Mutating a minibinder against a DUF305 domain-containing protein from Stackebrandtia

A glutamate stands out on one helical face of the DUF305 domain-containing protein from Stackebrandtia, a charged side chain in a strip otherwise made largely of valine, alanine and glycine. This strip is the site addressed by a 64-residue minibinder. All structures and binding outcomes described here come from computation, and none has been measured.

Target sequence, possibly one domain of the protein: MPHSQLSGHTRRAVLWGAGIATLSGCGLVRTDSTPIIDNTGALLPVLRTAADQMAGLQAAIDAGAGHEATLEMLRDDHAAHAEALAKLVGTDPPAGDAVVGDPVVGTLIEQEQAGYDQALEACVAALPEYVVLLGEIAACRASHVDVLGEL

Starting binder sequence: MRFRLGFDEEIEELGEELAREYEEENPEGDVDDEAFYEELEADFDAETAILVFISFRIWLYLKR

In silico complex, binder last:
Amino acid sequence: MPHSQLSGHTRRAVLWGAGIATLSGCGLVRTDSTPIIDNTGALLPVLRTAADQMAGLQAAIDAGAGHEATLEMLRDDHAAHAEALAKLVGTDPPAGDAVVGDPVVGTLIEQEQAGYDQALEACVAALPEYVVLLGEIAACRASHVDVLGEL
Amino acid sequence: MRFRLGFDEEIEELGEELAREYEEENPEGDVDDEAFYEELEADFDAETAILVFISFRIWLYLKR
């Protein structure tokens, strides 16, 4: 029996029947604001990198590197990821440390590439409940490498 | 050029094809990433499912 036939039907039934589980997914740790999931420590580096990449893009914008609308879009992606990760970890998003380099765009590319590598590694090691978020973050960072390379 | 991944070429091509098919069927719909990933997980081992999912999302990000 191919797994694909079972997966489509079974997943819908599980999702529909798991309304309480959906709430429990957010409330898994809900006696305080801090998630108690063993793997939240693995999210911290990805969160820190999102904040750093956000700050680096803001610094490039402030320095007049050009391509302002594009850089703002990329910055906002990292901001959204930092917010999502911070909520899972139960903290405020950290202030990021911008790495400013010359050339500016090339430095950003190197940072996004390193961020992709980090997020992929975290995704492969993640508990199932974090895989989708970490995969989305990895994909976004990889797309940023391509976008920046076209500037 | 796709210098960002280092994936098997077959996995990257599968993600691109799936993204193209998804856009044709759902030109204005947001992707339900959790549902899509769960379908991949049923068809592939976890590592392959992750790589296909990432490749799929890269192509969607590039299209926005």
């Amino acid at each position: 029996m191919p797994h694909s036939q079972l997966s489509g039907h079974t997943r819908r039934a599980v999702l529909w029947g798991a309304g309480i589980a959906t709430l429990s997914g957010c409330g898994l740790v809900r006696t305080d604001s801090t998630p108690i999931i063993d793997n939240t420590g693995a999210l911290l580096p990805v969160l820190r990198t999102a904040a750093d990449q956000m700050a680096g893009l803001q610094a490039a914008i402030d320095a007049g590197a050009g391509h302002e609308a594009t850089l703002e879009m990329l910055r906002d992606d990292h901001a959204a990821h930092a917010e999502a990760l911070a909520k899972l970890v139960g903290t405020d998003p950290p202030a990021g440390d911008a790495v400013v380099g010359d050339p500016v765009v090339g430095t950003l590319i190197e940072q996004e590439q390193a961020g992709y590598d980090q997020a992929l590694e975290a995704c492969v090691a993640a508990l199932p409940e974090y895989v989708v978020l970490l995969g989305e973050i990895a994909a976004c960072r990889a797309s940023h490498v391509d976008v920046l390379g076209e500037l | 050029m796709r210098f960002r991944l280092g994936f098997d070429e077959e996995i990257e091509e599968l993600g691109e094809e799936l993204a193209r098919e998804y856009e044709e069927e759902n030109p204005e719909g947001d992707v339900d990433d959790e549902a899509f990933y769960e379908e991949l997980e049923a068809d592939f081992d976890a590592e392959t499912a992750i790589l296909v999912f990432i490749s799929f999302r890269i192509w969607l990000y590039l299209k926005r």

The glutamate is E136. In the starting model, the binder's third helix lays I50, F53, I54, I58, Y61 and L62 along the target from C123 to D146. Binder E34 and Y37, on the second helix, meet target V132, while binder D33 sits near the like charge of E136. At the edges, binder L5 rests on target Y116 and binder R64 forms a salt bridge with target D77. Each design is made from the running best and compared with it, beginning with this sequence.

(1) F7Y leaves predicted binding about the same. Position 7 lies in the binder's N-terminal loop, where phenylalanine only grazes target Y116. Tyrosine does likewise, although the binder shifts, so the added hydroxyl appears to find no useful partner. The mutation is not kept.

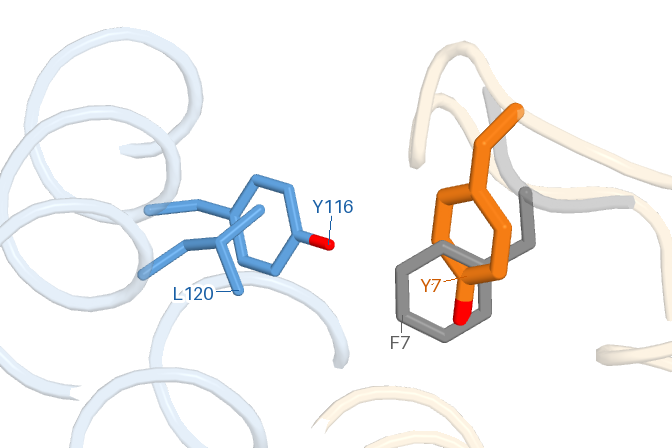
F7Y near target Y116 and L120, with the old side chain in gray, the new one in orange and target residues in blue. Dashes in these pictures mark polar contacts in a single prediction; a bond that most other predictions lack is treated as absent in the text.

(2) L40D is predicted to bind far worse and is discarded. L40, on the binder's second helix, has no steady contact with the target, yet the aspartate variant cannot be placed with confidence. No lost contact accounts for this. The leucine may support the binder's own fold, a role that a short, charged side chain would fill poorly.

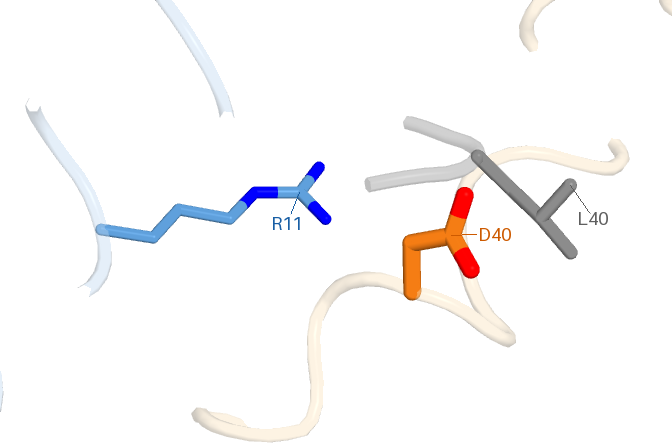
L40D laid onto the earlier pose, with target R11.

(3) With R4K, the modelled interaction is essentially unchanged. The loop arginine brushes target Q113 and Y116, and the lysine, in a shifted pose, brushes only Q113. The positive charge is conserved and there is little contact to lose. The starting sequence remains the running best.

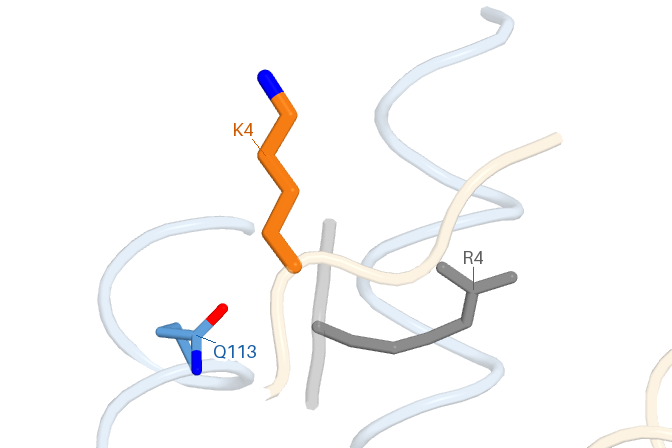
R4K near target Q113, with the old binder laid onto the new pose.

(4) M1R/E47M brings a large predicted loss. Beforehand, the binder's terminal M1 lightly touches target D146, and E47, on the third helix, has no regular partner on the target. Afterwards no reliable pose emerges. These sparse contacts do not explain the loss, and it cannot be assigned to either mutation alone. Both are dropped.

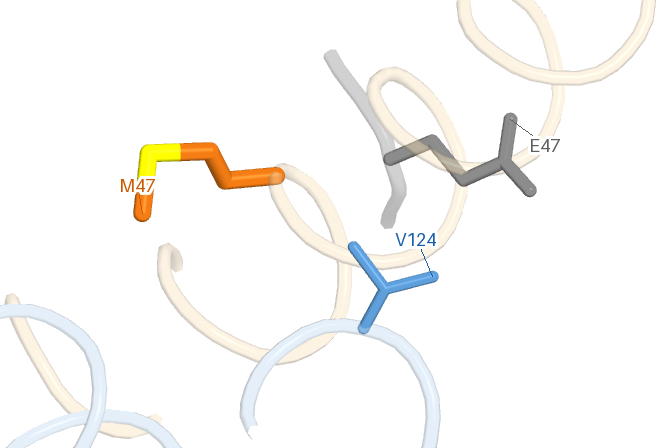
E47M laid onto the earlier pose, with target V124.

(5) R64N weakens the modelled interaction. The binder's C-terminal arginine lies against target M73 and pairs with D77, whereas the shorter, neutral asparagine holds on to neither. The binder moves and its R57 picks up target A139, apparently without making up the difference. Reach and positive charge both seem useful at this end, and R64 stays.

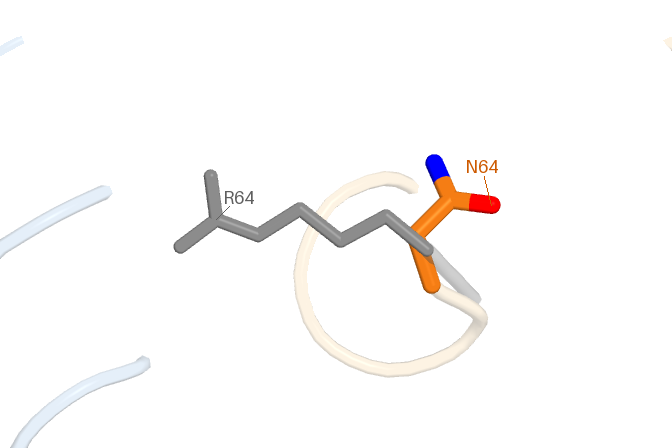
R64N, with the old binder laid onto the new pose and no target residue close enough to draw.

(6) R4D/D30R gives no clear predicted gain or loss. Both positions lie in binder loops. Position 4 gives up its light touch on target Q113 and Y116, and position 30 is out of steady contact before and after. In the altered pose, binder R2 forms salt bridges with target D146 and E150, and binder F3 meets V145. These new contacts bring no net benefit, and the pair is not kept.

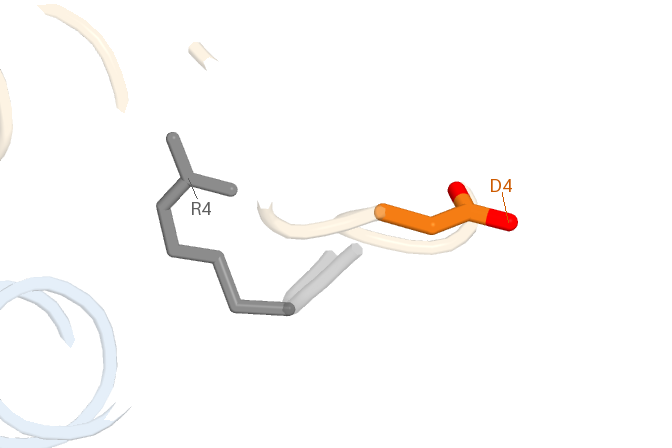
R4D, with the old binder laid onto the new pose and no target residue within drawing range.

(7) A46R is predicted to bind far better. The alanine, on the binder's third helix, makes no lasting target contact, but arginine hydrogen-bonds to the backbone of target V124 and A126. Here a target helix gives way to a loop, an arrangement that typically exposes carbonyl oxygens, so the long hydrogen-bond donor plausibly caps the helix end. The pose also changes: binder E10, I11 and E17 meet target T22, L23 and L15 respectively, while binder Y61 leaves S143. The gain may include some of this rearrangement. The design becomes the running best.

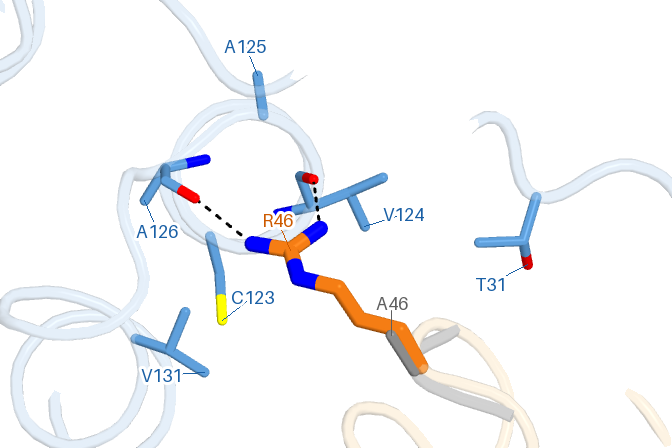
A46R with target T31, C123, V124, A125, A126 and V131, the old binder laid onto the new pose.

(8) With I11M/R46Q, the modelled interaction gets much weaker. Glutamine at 46 loses the hydrogen bonds to the backbone of target V124 and A126 and merely skims V131. Methionine at 11, on the first helix, loses the contact with target L23. As the binder shifts, its E10, E17 and L18 also leave target T22, L15 and W16. Given design 7, removal of the arginine is the likelier cause, but I11M is not tested separately. Neither mutation is retained.

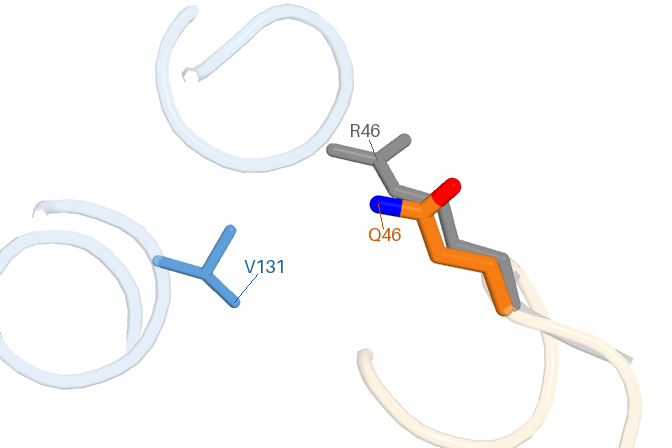
R46Q near target V131, with the old binder laid onto the new pose.

(9) E39S/Y61L yields a predicted gain. On the second helix, E39 has a salt bridge with target R12 and lies against W16, while serine only brushes R11, V14 and L15. On the third helix, leucine keeps the tyrosine's contacts with target A139 and C140 and adds S143, perhaps because a smaller side chain settles more easily on these small residues.

The binder also repositions. Its E10, I11 and E17 lose the contacts acquired in design 7, but its R4 now lies on target V145, forms a backbone hydrogen bond with D146 and hydrogen-bonds to the backbone of G149. The credit cannot be divided between the mutations, and both join A46R in the running best.

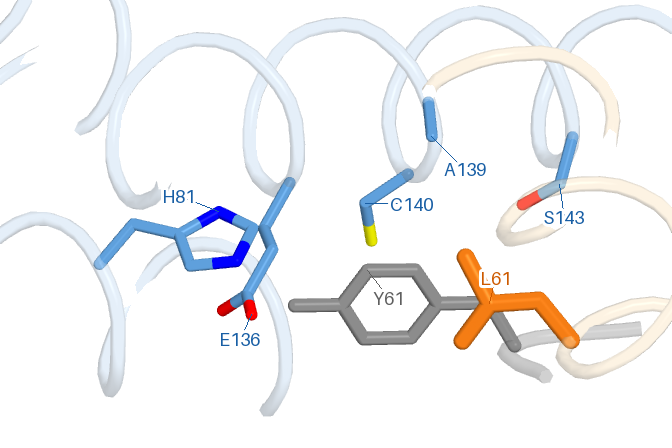
Y61L with target H81, E136, A139, C140 and S143.

(10) F3Y is predicted to bind worse. In the binder's N-terminal loop, phenylalanine just reaches target D146, whereas tyrosine settles on V145 and G149. Binder L62 also gains D146, but the neighboring R4 loses its contacts with V145 and D146, including the backbone hydrogen bond. The tyrosine seems to improve its own contacts at the expense of a more useful neighbor. F3 is retained.

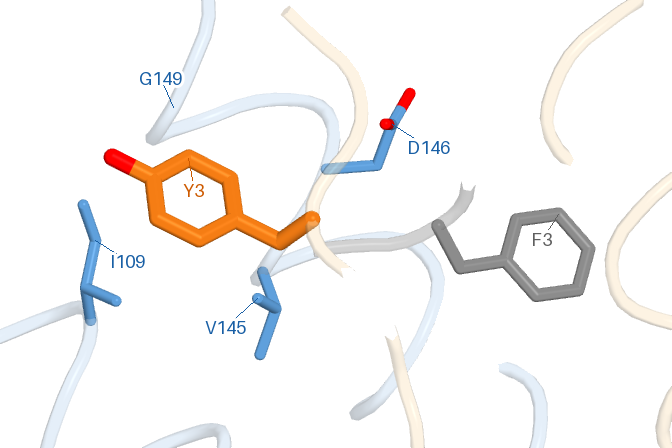
F3Y with target I109, V145, D146 and G149.

(11) E34D makes little difference to the modelled interaction. The glutamate on the second helix rests against target V132, and aspartate, one methylene shorter, hardly reaches it. This contact appears to contribute little, and the running best is unchanged.

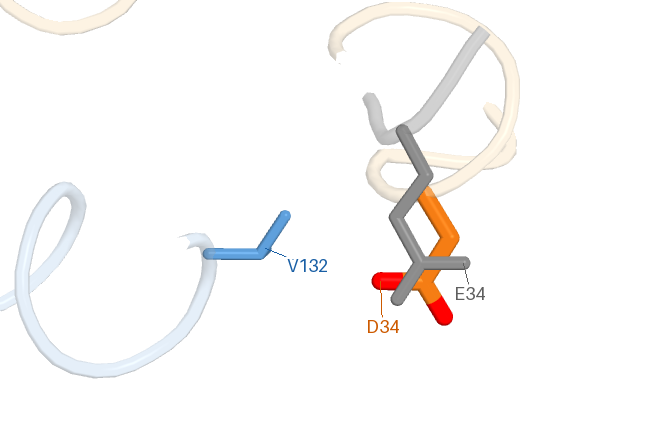
E34D beside target V132.

(12) F53M is predicted to bind about as well as the running best. The phenylalanine on the third helix covers target V132, G135 and E136, while methionine keeps only V132. A flexible nonpolar side chain seems adequate here despite its smaller footprint. With no gain, the mutation is not adopted.

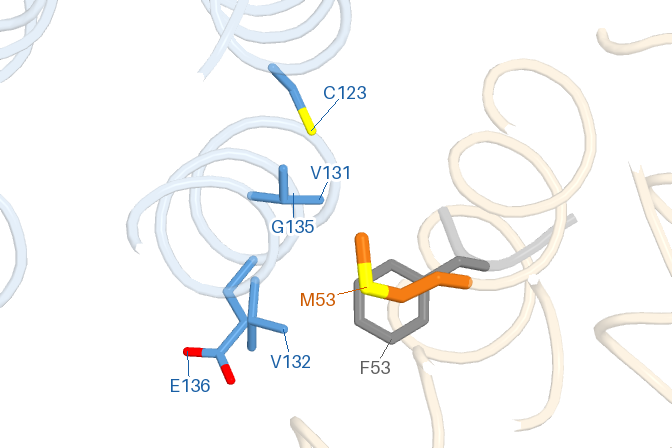
F53M with target C123, V131, V132, G135 and E136.

(13) L40M produces a large predicted loss and is set aside. Neither side chain steadily touches the target, but the pose shifts, binder R4 loses target V145 and D146, and binder L62 gains D146. Since methionine is nonpolar and aspartate also fares badly in design 2, charge alone cannot explain this position's sensitivity. The branched shape of leucine may be needed to hold the binder's helices in place, although the target contacts cannot establish that.

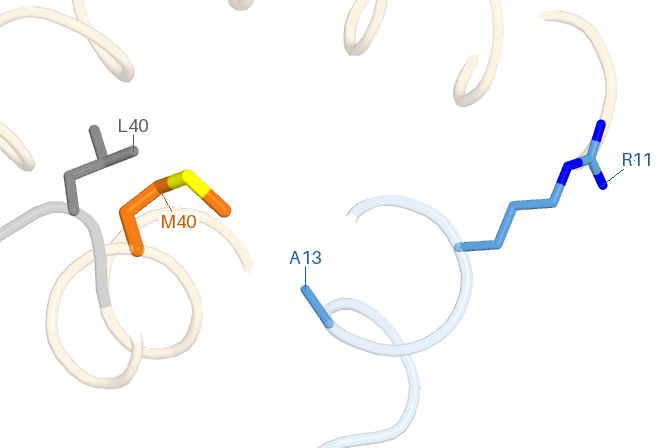
L40M with target R11 and A13.

(14) The modelled interaction gets weaker with F53H/I58W, both on the third helix. Histidine keeps target V132 and G135 but loses E136. Tryptophan keeps A142 and S143, loses A139 and adds a hydrogen bond to D146. In the shifted pose, binder L5, F7 and L62 gain contacts with target Y116, L120 and D146 respectively, while binder R4 loses V145 and its hydrogen bonds with D146 and G149. The bulky indole may crowd the loop, or the polar histidine may suit its surroundings poorly. The effects are not separated, and both mutations are dropped.

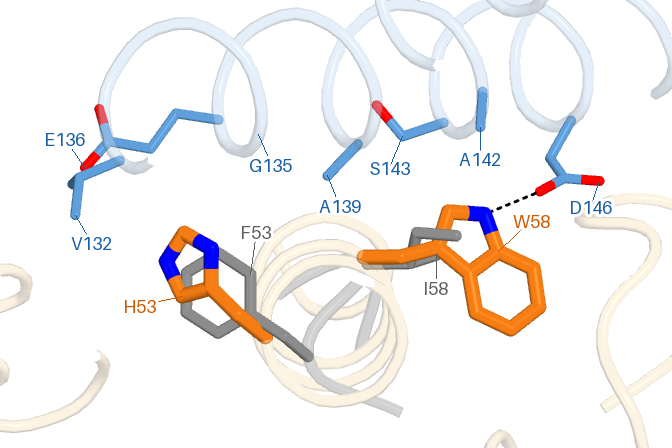
F53H/I58W with target V132, G135, E136, A139, A142, S143 and D146.

(15) E17S leaves the prediction level with the running best. In the current pose, this position on the first helix has no steady target contact as either glutamate or serine, which is consistent with its tolerance of a smaller, neutral residue. The mutation is not carried forward.

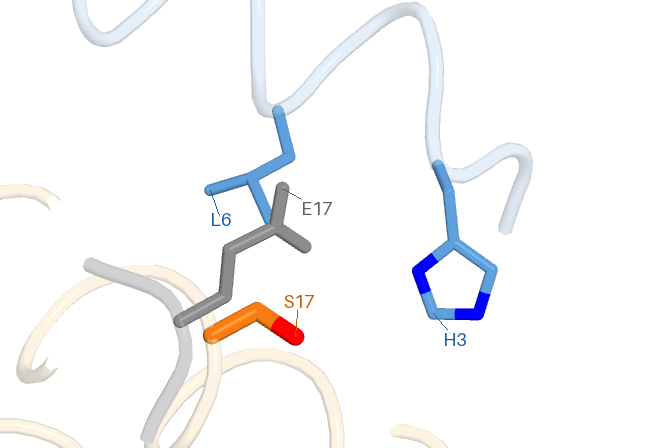
E17S with target H3 and L6.

(16) L14V/E34Y has no appreciable effect on predicted binding. Position 14, on the first helix, stays clear of the target. Tyrosine at 34 preserves the contact with target V132 and adds a hydrogen bond to the backbone of E129. With a shift in pose, binder R57 forms a salt bridge with target E136 as binder F53 moves off it. The gains and losses may cancel, and the running best stands.

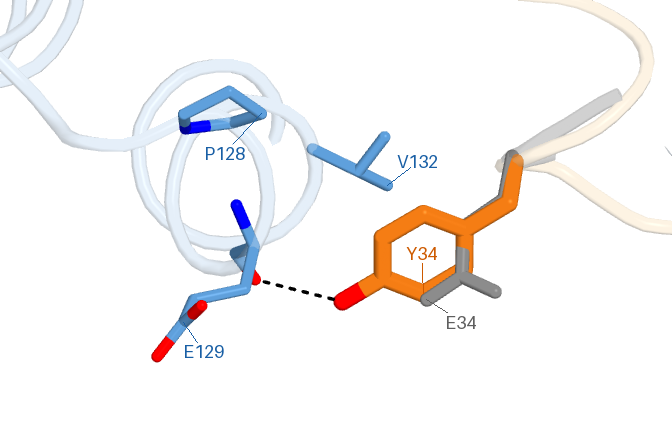
E34Y with target P128, E129 and V132, the old binder laid onto the new pose.

(17) A35F is predicted to bind much worse. The alanine on the second helix grazes target L15, and phenylalanine instead grazes I20, so the large ring adds little packing. Binder R4 gives up target V145 and D146 and forms a backbone hydrogen bond with Q113, while binder L62 gains D146. The ring may be too large for this position, though its own contacts do not explain the size of the loss. A35 stays.

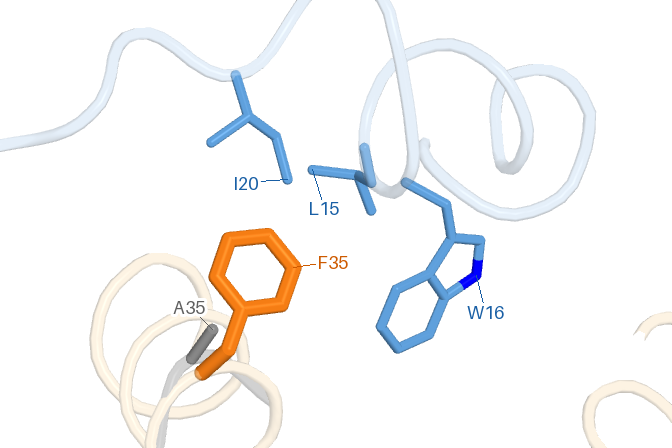
A35F with target L15, W16 and I20, the old binder laid onto the new pose.

(18) F3Y/D33N results in a predicted loss. Asparagine on the second helix removes the like-charge pairing with target E136 and only lightly touches V132 and E136. The loop tyrosine now skims target Q113 and Y116, where phenylalanine skimmed D146. The pose shifts, and binder R4 loses its hydrogen bonds with D146 and G149. F3Y is already unfavorable alone in design 10, so D33N may be harmless, but it does not rescue the pair. Neither is kept.

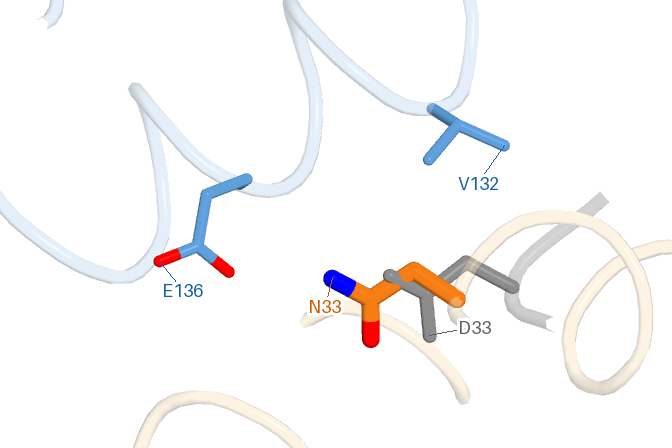
D33N with target V132 and E136.

(19) R4H/E25Y weakens the modelled interaction. The loop arginine lies across target V145, D146 and G149, hydrogen-bonds with D146 and G149, and forms a salt bridge with E150. Histidine, shorter and mostly neutral, keeps none of this. On the first helix, tyrosine loses the contact that E25 makes with target W16. Binder V31 also leaves W16, and binder L5 leaves Q113 and V145, while L62 gains D146. Position 4 tolerates substitution in designs 3 and 6, when it is scarcely engaged, so any dependence on arginine probably belongs to the later pose. E25Y may share responsibility, and both mutations are discarded.

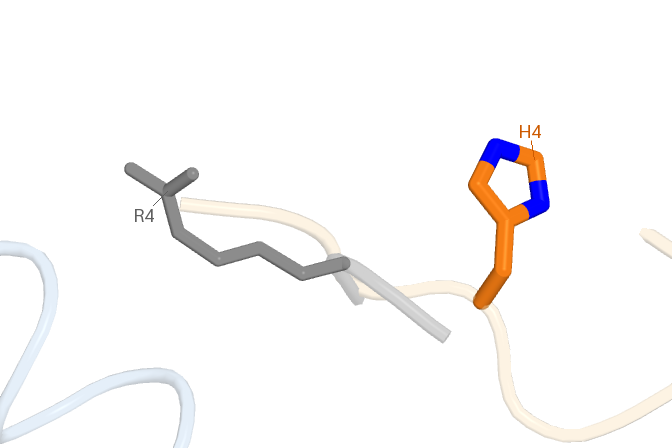
R4H, with the old binder laid onto the new pose and no target residue near enough to show.

The best design overall is design 9, which carries E39S/A46R/Y61L. It is predicted to bind far better than the starting sequence, and its interface is modelled with confidence.

Final binder sequence: MRFRLGFDEEIEELGEELAREYEEENPEGDVDDEAFYESLEADFDRETAILVFISFRIWLLLKR

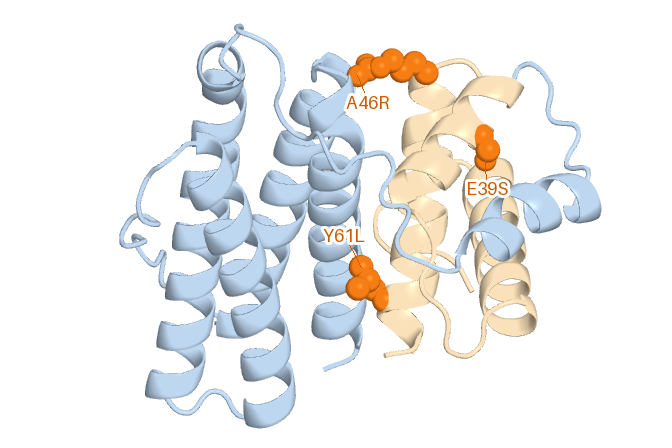
The final complex, with the target in pale blue, the binder in pale orange and the side chains that differ from the start as orange spheres.

The predictions favor a binder that covers the target's strip of small residues with a nonpolar helix. Binder I50 lies on target C123, V124 and V131, F53 on V132, G135 and E136, I54 on G135, A138 and A139, and I58 and L61 on the stretch from A139 to S143. Medium-sized aliphatic side chains suit most of this surface, and position 53 accepts phenylalanine or methionine. To one side, binder Y22, E25, N26, V31 and F56 gather around target W16, although no design isolates their value.

Around this core, the predictions favor long, positively charged side chains. The clearest case is binder R46, which hydrogen-bonds to the backbone of target C123, V124 and A126 in the final model. Binder R64 pairs with target D77, and binder R4 engages the stretch from V145 to E150. The case for R4 is less direct, but it loses contacts in every design after the ninth that is predicted to bind worse.

The predictions disfavor shortening the arginines at 46 and 64, placing tyrosine at 3 or phenylalanine at 35, and replacing L40 with aspartate or methionine, even though that leucine makes no steady target contact. Positions 17 and 34 are more permissive. Added hydrogen bonds and salt bridges do not guarantee a predicted gain, and the favored design is the one that keeps its nonpolar core and these arginines engaged together.